# Side-chain swaps in a minibinder against ACR

The target is ACR from Alphaproteobacteria.

Target sequence: MKALLLAAFAISAPLAAQAATCAPDRVTVRGDWGQAAFTVAVADDAAERAQGLMNVPEMPRMTGMLFVYENPQAVSFWMRNTLIPLDMIFAGPDGTVRSIHERAQPLDETPIPGGTDIQYVLELNGGMAERLGIAPGDTLRHPSIGSDETPAADPCE

Starting binder sequence: NEDDRPVIPMTLELPLKGKGPDGEDVVIYLAFLVRDRKDGRRVLRSLAALVEDFKGENLQIAEQIQEAYDRLERYLQ

The two are predicted to dock like this:
Amino acid sequence: MKALLLAAFAISAPLAAQAATCAPDRVTVRGDWGQAAFTVAVADDAAERAQGLMNVPEMPRMTGMLFVYENPQAVSFWMRNTLIPLDMIFAGPDGTVRSIHERAQPLDETPIPGGTDIQYVLELNGGMAERLGIAPGDTLRHPSIGSDETPAADPCE
Amino acid sequence: NEDDRPVIPMTLELPLKGKGPDGEDVVIYLAFLVRDRKDGRRVLRSLAALVEDFKGENLQIAEQIQEAYDRLERYLQ
């Protein structure tokens, strides 16, 4: 009896509610083009951020990594020990995308400036931003984005 | 001359579902805004590129994207 009732509730969840739900492993990108949810690992300390996606030989298309800084700052990224092309999406303290570096070249150690006042960086497979239409002014949504000082532009509910 | 007939704005939702290499459930959510025919043509290009991406990763997902492409193409006719 109880198992049947639980299964019935699980089956009926609407798609809009699933897309609106924040989770630690999900970043939603929203813009004029629409929205997409990516499965992410979160890098929120210096060691995790330095490691990033180094030595990863392949990554599913709708998977990425969200880099989280404690405070807004100037950031610089590179492709040291990075085996796949990446799109780098640099966002400010409220999660609004400021700039995008597309198709960063594997193994290229030339520093890529992300800009000033950056607090979040989303790395995706190279070319994904273009395919979806991700652009500056879009918003990132994740439980780590936003604070009392700077509420998220696209908050979790 | 460009076809500028109005369309009723819509959101094309893609709740994609498939199996990963270890048999695990894979659930992907995409949604595209189509406010006019220019959006429609843009979204068709996006869907075509995603079909090619997913052919190499997950054929079940690629087929669902192709179905969404075909539905949008008919909607725009």

All structures and binding effects described here are computed predictions rather than measurements.

## 1. Mutant F32V, F54E, E57W

Swapping in F32V, F54E and E57W gives a mutant that greatly underperforms the starting sequence in silico. Originally, binder Phe32 on strand 2 lies against target Trp33 and Leu132, while Phe54 and Glu57 on helix 1 cover the target's Pro60–Met62 loop. The mutant cannot be placed reliably, perhaps because it loses two aromatic rings. The start remains the parent sequence.

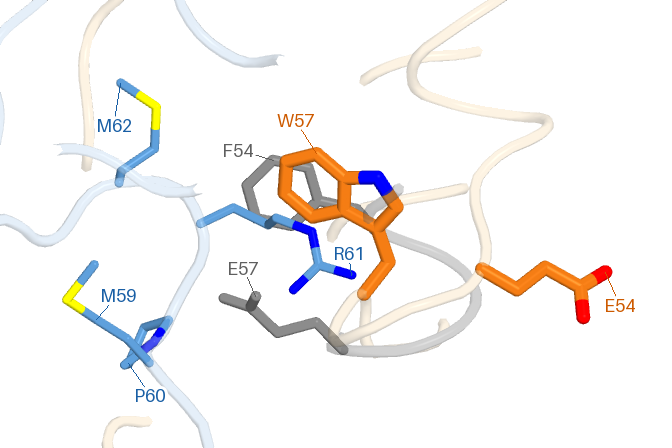
E57W and F54E are overlaid on the parent's pose near target Pro60, Arg61 and Met62, with old side chains gray, new ones orange and target residues blue. These views use one predicted model apiece and draw its polar contacts as dashes; the discussion ignores those that don't recur across predictions.

## 2. Mutant A31S, D53R, I65L

With A31S, D53R and I65L, the binder underperforms by a wide margin in silico. Its Asp53 had formed salt bridges with target Arg61 and Arg131, so an arginine here plausibly meets repulsion. Binder Ala31 had bonded to target Gln35 through the backbone, and Ile65 on helix 2 had no lasting contact. No dependable complex emerges to test this explanation.

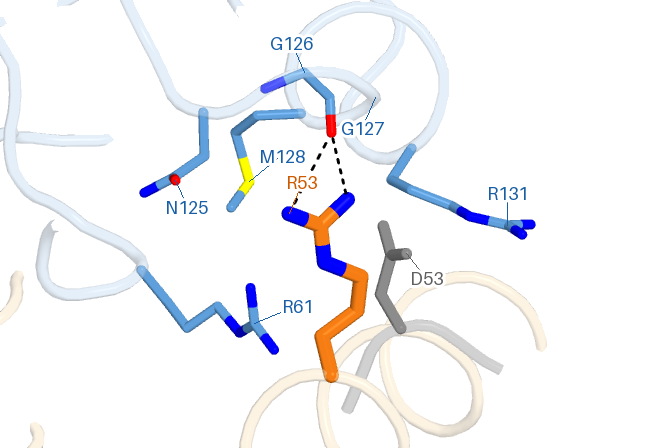
D53R is shown with target Arg61, Met128 and Arg131.

## 3. Mutant R35Q, D53M, F54D

The combination R35Q, D53M and F54D heavily underperforms the parent sequence in silico. Binder loop residue Arg35 only grazed target Asp32, so suspicion falls on helix 1. Methionine cannot replace Asp53's salt bridges, and aspartate lacks the ring that Phe54 set against target Arg61 and Met62. The new contacts are uncertain.

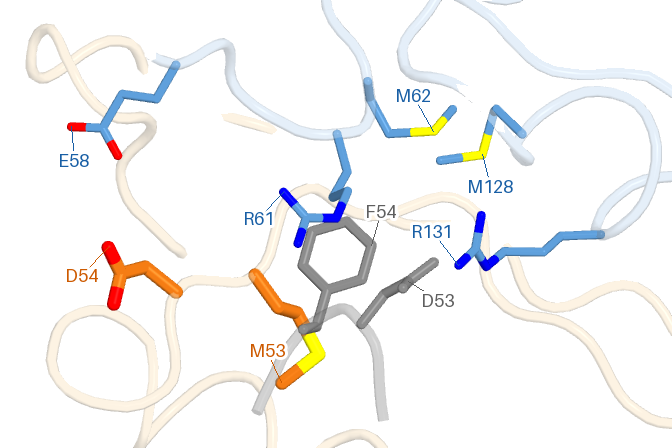
D53M and F54D are overlaid on the parent's pose beside target Arg61, Met62 and Arg131.

## 4. Mutant L30I

The single swap L30I outperforms the parent sequence in silico. On binder strand 2, leucine touched target Ala36 and Met62; isoleucine keeps both and also reaches Leu132. The two side chains are equal in size, but isoleucine branches nearer the backbone, a shape that favors strands and may fit this nonpolar patch better. This mutant becomes the parent sequence.

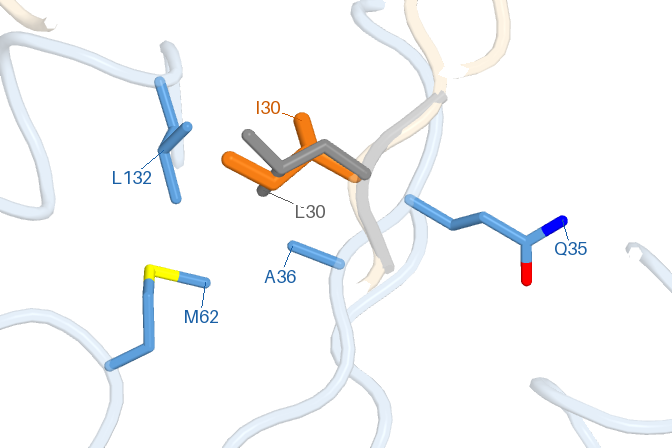
L30I is shown among target Ala36, Met62 and Leu132.

## 5. Mutant I30M, A49E, E57K

Carrying I30M, A49E and E57K, this mutant underperforms severely in silico, with no trustworthy placement. Flexible methionine replaces the binder's branched Ile30, glutamate may crowd the spot where Ala49 met target Arg131, and Lys57 brings positive charge toward target Arg61. Any of these could contribute.

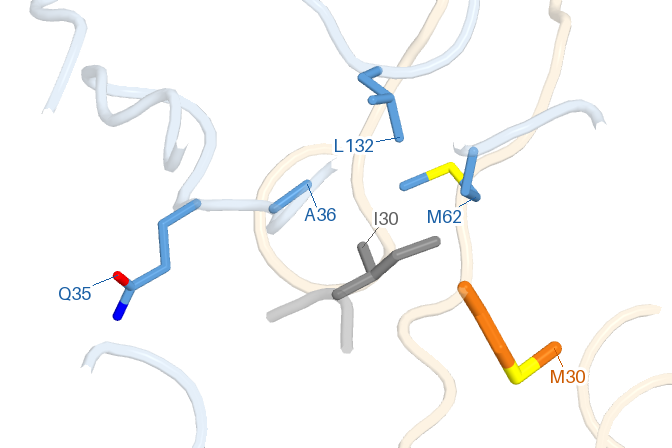
I30M is overlaid on the parent's pose near target Ala36, Met62 and Leu132.

## 6. Mutant I30F, R42A, E57T

Together, I30F, R42A and E57T make the binder underperform sharply in silico. Phenylalanine adds bulk at position 30, alanine removes the long helix 1 side chain that rested on target Trp33, and threonine probably cannot reach the target Arg61 backbone as Glu57 did. The resulting complex is too uncertain to inspect.

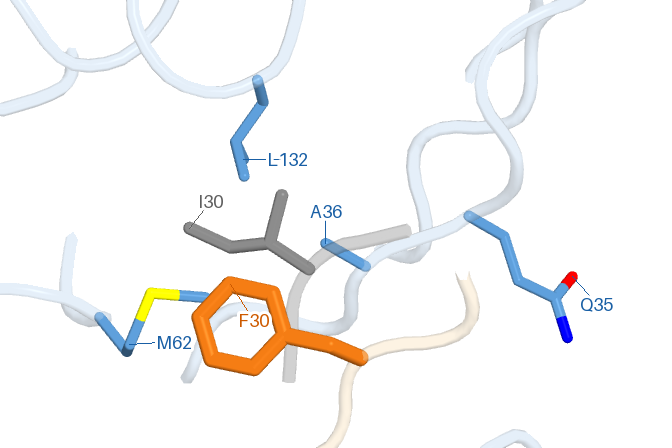
I30F appears with target Ala36, Met62 and Leu132.

## 7. Mutant E13A, A31M, F32E

A mutant with E13A, A31M and F32E greatly underperforms in silico and finds no convincing position on the target. Binder Glu13 on strand 1 only brushed target Ala16, and Ala31's backbone bond needs no particular side chain. The likeliest cost is putting a charge where Phe32 met the hydrophobic target residues Trp33 and Leu132.

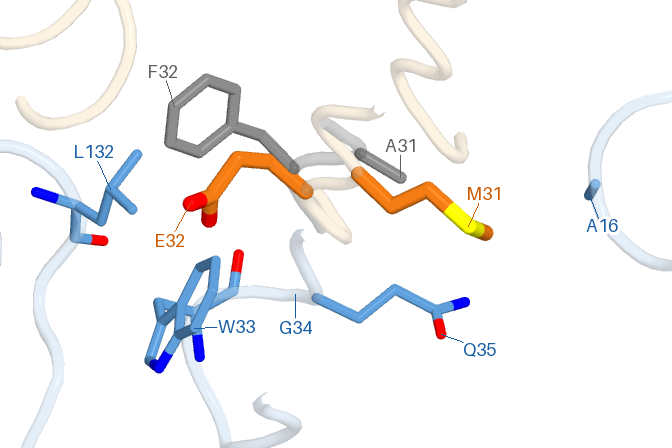
A31M and F32E are overlaid on the parent's pose by target Trp33, Gln35 and Leu132.

## 8. Mutant A31Q, R42Y, D53W

After A31Q, R42Y and D53W, the design underperforms the parent sequence by far in silico. The old residues contacted target Gln35, Trp33 and the Arg61/Arg131 pair, respectively. Tryptophan at binder position 53 gives up the salt bridge to Arg131 and may be too large, although no reliable structure confirms this.

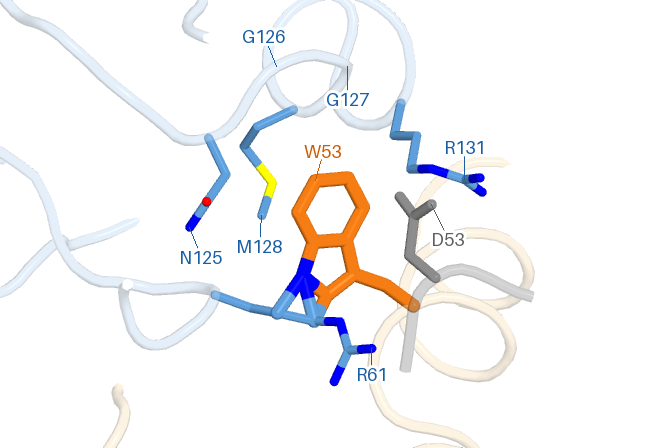
D53W is drawn with target Arg61, Met128 and Arg131.

## 9. Mutant I30L, S46I, E67Q

The set I30L, S46I and E67Q underperforms heavily in silico, leaving the binding geometry unresolved. Returning to Leu30 undoes the gain of mutant 4. Isoleucine also lacks the hydroxyl with which Ser46, on binder helix 1, hydrogen-bonded to the target Arg131 backbone, which may add to the loss. Binder Glu67 had no persistent target contact.

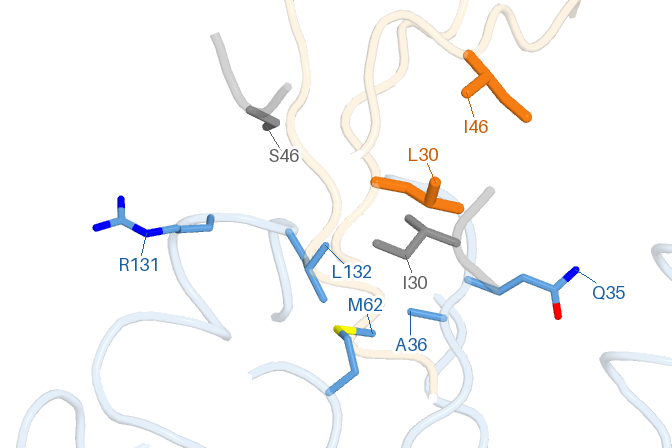
I30L and S46I are overlaid on the parent's pose with target Ala36, Met62, Arg131 and Leu132.

## 10. Mutant E13D, Y29R, L50F

With E13D, Y29R and L50F, the mutant severely underperforms in silico. Tyr29 on binder strand 2 had leaned on target Ala16, Ala19 and Gln35, an uncharged surface that may suit arginine poorly. Binder Leu50 only skimmed target Met128, Arg131 and Leu132, but a rigid ring might crowd that helix. Without a credible complex, neither idea can be checked.

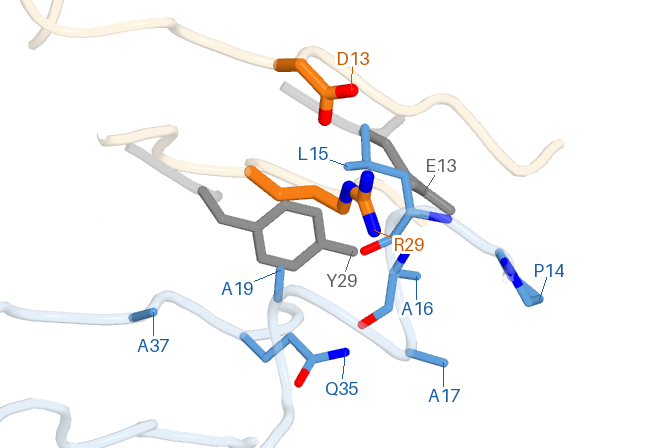
Y29R and E13D are overlaid on the parent's pose near target Ala16, Ala19 and Gln35.

## 11. Mutant F32Y, R42K, S46D

Introducing F32Y, R42K and S46D causes the binder to underperform greatly in silico. Tyr32 only grazes target Trp33 and Leu132, Lys42 leaves Trp33, and Asp46 touches target Arg131 without serine's backbone hydrogen bond. Binder Leu33 and Asp53 also lose packing against target Gly34 and Arg131, respectively. The area around Trp33 seems sensitive even to conservative swaps, though none is tested alone.

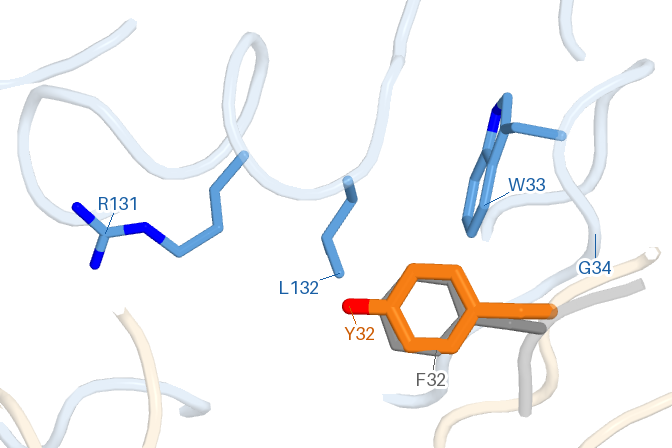
F32Y is shown beside target Trp33, Arg131 and Leu132.

## 12. Mutant Y29Q, I30W, L50Q

The swaps Y29Q, I30W and L50Q yield a design that underperforms by a large margin in silico and has no well-defined placement. Tryptophan may overfill the space Ile30 occupied among target Ala36, Met62 and Leu132, while the two glutamines reduce the binder's hydrophobic surface.

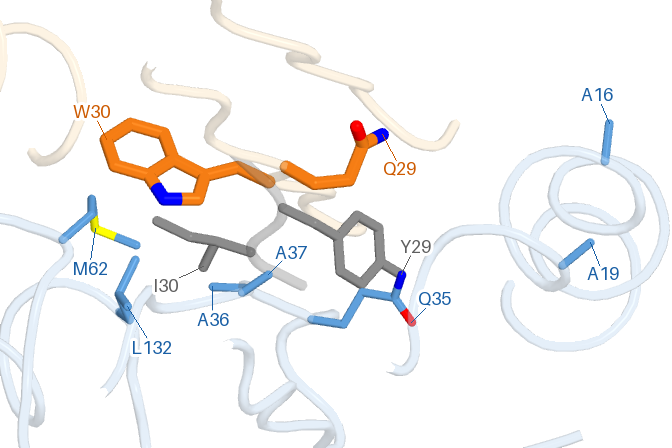
Y29Q and I30W appear with target Ala19, Ala36, Met62 and Leu132.

## 13. Mutant P15L, I28M, F32V

Combining P15L, I28M and F32V, this mutant underperforms the parent sequence in silico. Binder position 15 still meets target Leu15, and Met28 adds target Phe38 and Met128 to the existing Met62 contact. Val32, however, scarcely reaches target Trp33. The binder shifts, gaining contacts through Leu16 and Val26 while Ile30 leaves target Ala36 and Met62. The new contacts apparently fail to repay those lost along strand 2.

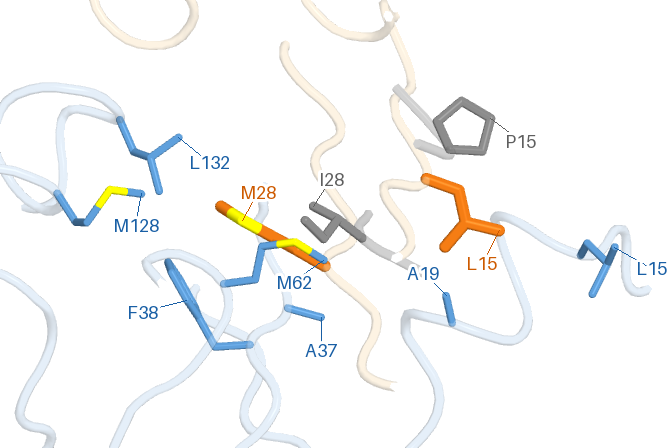
I28M and P15L are drawn with target Leu15, Phe38, Met62 and Met128.

## 14. Mutant P15Q, Y29L, E57D

With P15Q, Y29L and E57D, the binder outperforms the parent sequence in silico. Gln15 keeps proline's contact with target Leu15. Leu29 gives up target Ala16 and Gln35 but retains Ala19 and the backbone bond to Ala37. Asp57 trades contact with target Pro60 and a bond to the Arg61 backbone for a salt bridge with Arg61.

Elsewhere, binder Arg35 pairs with target Asp32, and binder Leu50 settles against target Leu132. The gain cannot be assigned to one swap, and all three enter the parent sequence.

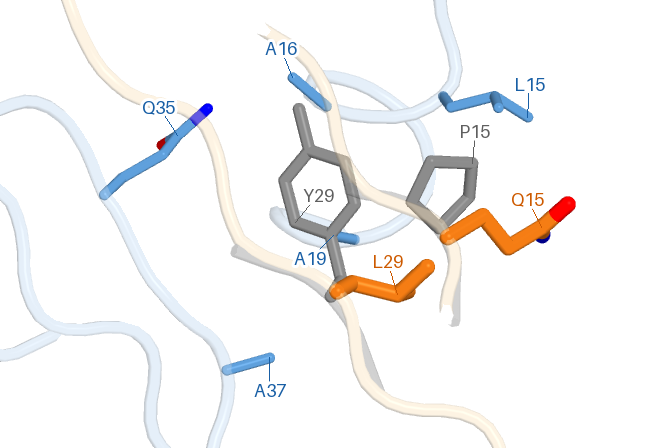
Y29L and P15Q are shown with target Leu15, Ala19, Gln35 and Ala37.

## 15. Mutant Q15D

On its own, Q15D underperforms in silico. Glutamine on binder strand 1 lay against target Leu15, whereas aspartate holds no stable contact. A shorter, charged side chain is probably a poorer partner for this hydrophobic residue.

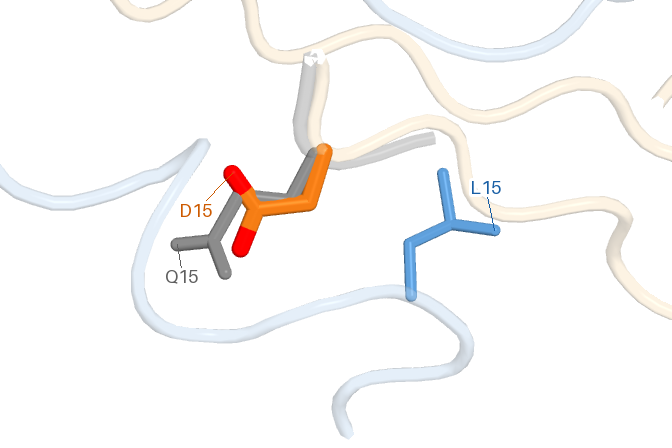
Q15D is drawn with target Leu15.

## 16. Mutant E13F, A31H, D53Q

The mutant bearing E13F, A31H and D53Q underperforms sharply in silico. Phe13 loses glutamate's hydrogen bond to the target Leu15 backbone, while His31 keeps its backbone pairing and adds packing against target Gln18 and Gln35. Gln53 hydrogen-bonds to target Arg131 but forfeits the salt bridges to it and Arg61. The binder also moves, losing its Gln15 contact and Asp57 salt bridge. Weaker charge pairing is a plausible cause.

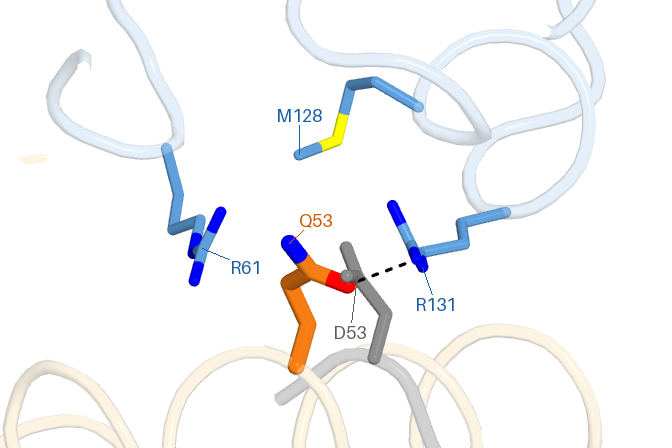
D53Q appears with target Arg61, Met128 and Arg131.

## 17. Mutant L33N, A49G, D57E

Together, L33N, A49G and D57E outperform the parent sequence in silico. On binder strand 2, Asn33 gives up leucine's contact with target Gly34, keeps the packing and backbone pairing with target Trp33, and adds a hydrogen bond to the Asp32 backbone. A small amide may suit this loop's backbone groups.

Gly49 has little contact with target Arg131, and Glu57 again meets target Pro60 and the Arg61 backbone in place of the salt bridge. Binder Phe54 picks up target Met62, while Arg35 loses its bonds to target Asp32 and Asp53 its packing on Arg131. The contributions cannot be separated, and all three swaps are carried forward.

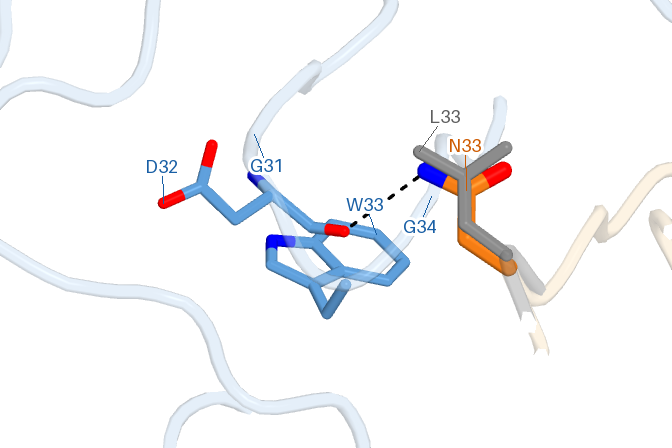
L33N is shown beside target Gly31, Asp32, Trp33 and Gly34.

## 18. Mutant L14I, I30F, F54V

After L14I, I30F and F54V, the design greatly underperforms in silico. Binder Ile14 loses a faint contact with target Leu15, and Val54 keeps target Arg61 but misses Met62. Phe30 touches target Ala36 and Met62 plus Leu132, which Ile30 no longer reaches in this parent sequence, and binder Arg35 regains its salt bridge. The contacts alone do not explain so large a drop; shape at position 30 may matter more than reach.

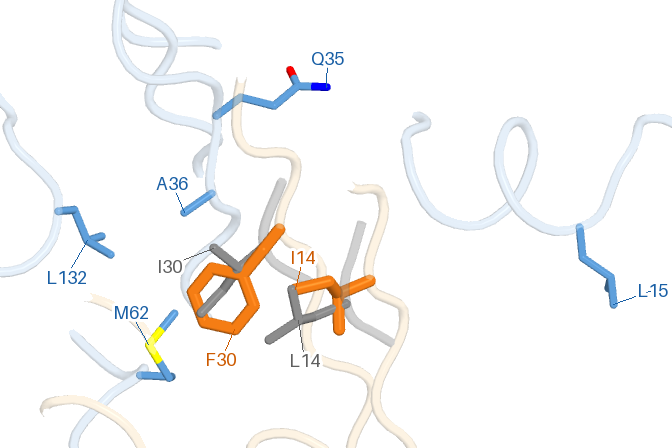
I30F and L14I are drawn with target Leu15, Ala36, Met62 and Leu132.

## 19. Mutant F54L

The lone swap F54L roughly matches the parent sequence in silico and is not kept. Leucine stays against target Arg61 but loses Met62, and binder Glu57 stops packing against Arg61. The ring thus seems dispensable if a sizable hydrophobic side chain remains, and losing Met62 here is unlikely to explain mutant 18 by itself.

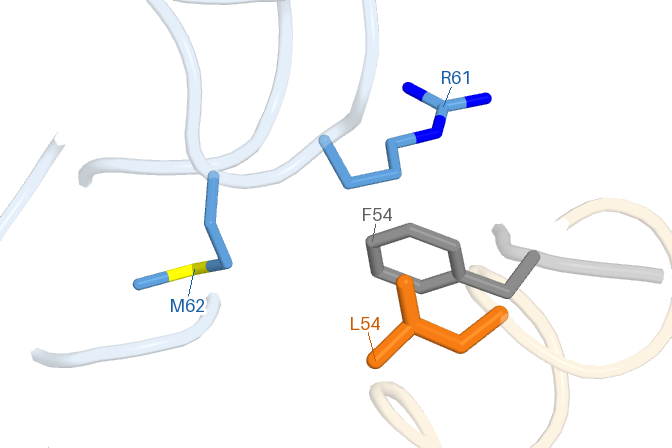
F54L is shown with target Arg61 and Met62.

## What the predictions favor against ACR

Mutant 17 is the best design overall and far outperforms the start in silico. It carries P15Q, Y29L, L30I, L33N and A49G, with position 57 back at glutamate.

Final binder sequence: NEDDRPVIPMTLELQLKGKGPDGEDVVILIAFNVRDRKDGRRVLRSLAGLVEDFKGENLQIAEQIQEAYDRLERYLQ

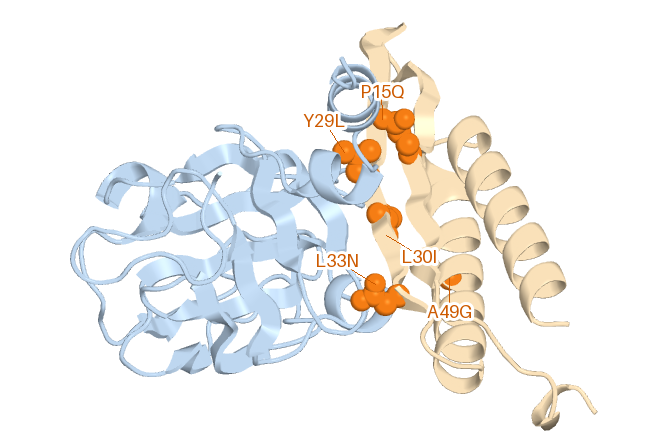
The final complex has the target in pale blue and the binder in pale orange, with side chains that differ from the start as orange spheres.

The confidently modelled interface rests on binder strand 2, whose residues 29, 31 and 33 pair backbone to backbone with target Ala37, Gln35 and Trp33. Here the predictions favor Ile30 against target Ala36 and Met62, with Ile28 also on Met62, and Phe32 against target Trp33 and Leu132. Leu29 and Asn33 are favored too, although only Ile30 shows its benefit in a single swap.

On helix 1, the favored binder offers acidic Asp53 to target Arg61 and Arg131, either acid at 57, and phenylalanine or leucine at 54. It keeps Arg42 on target Trp33, Ser46 bonded to the Arg131 backbone and Leu50 against Leu132. On strand 1, glutamine is preferred to aspartate at 15.

The predictions argue against removing the charge at 53, putting an aromatic ring at 30, making 32 smaller or more polar, and placing an acid at 54. These cautions come from mutants with several swaps, so they reflect recurring patterns rather than isolated effects.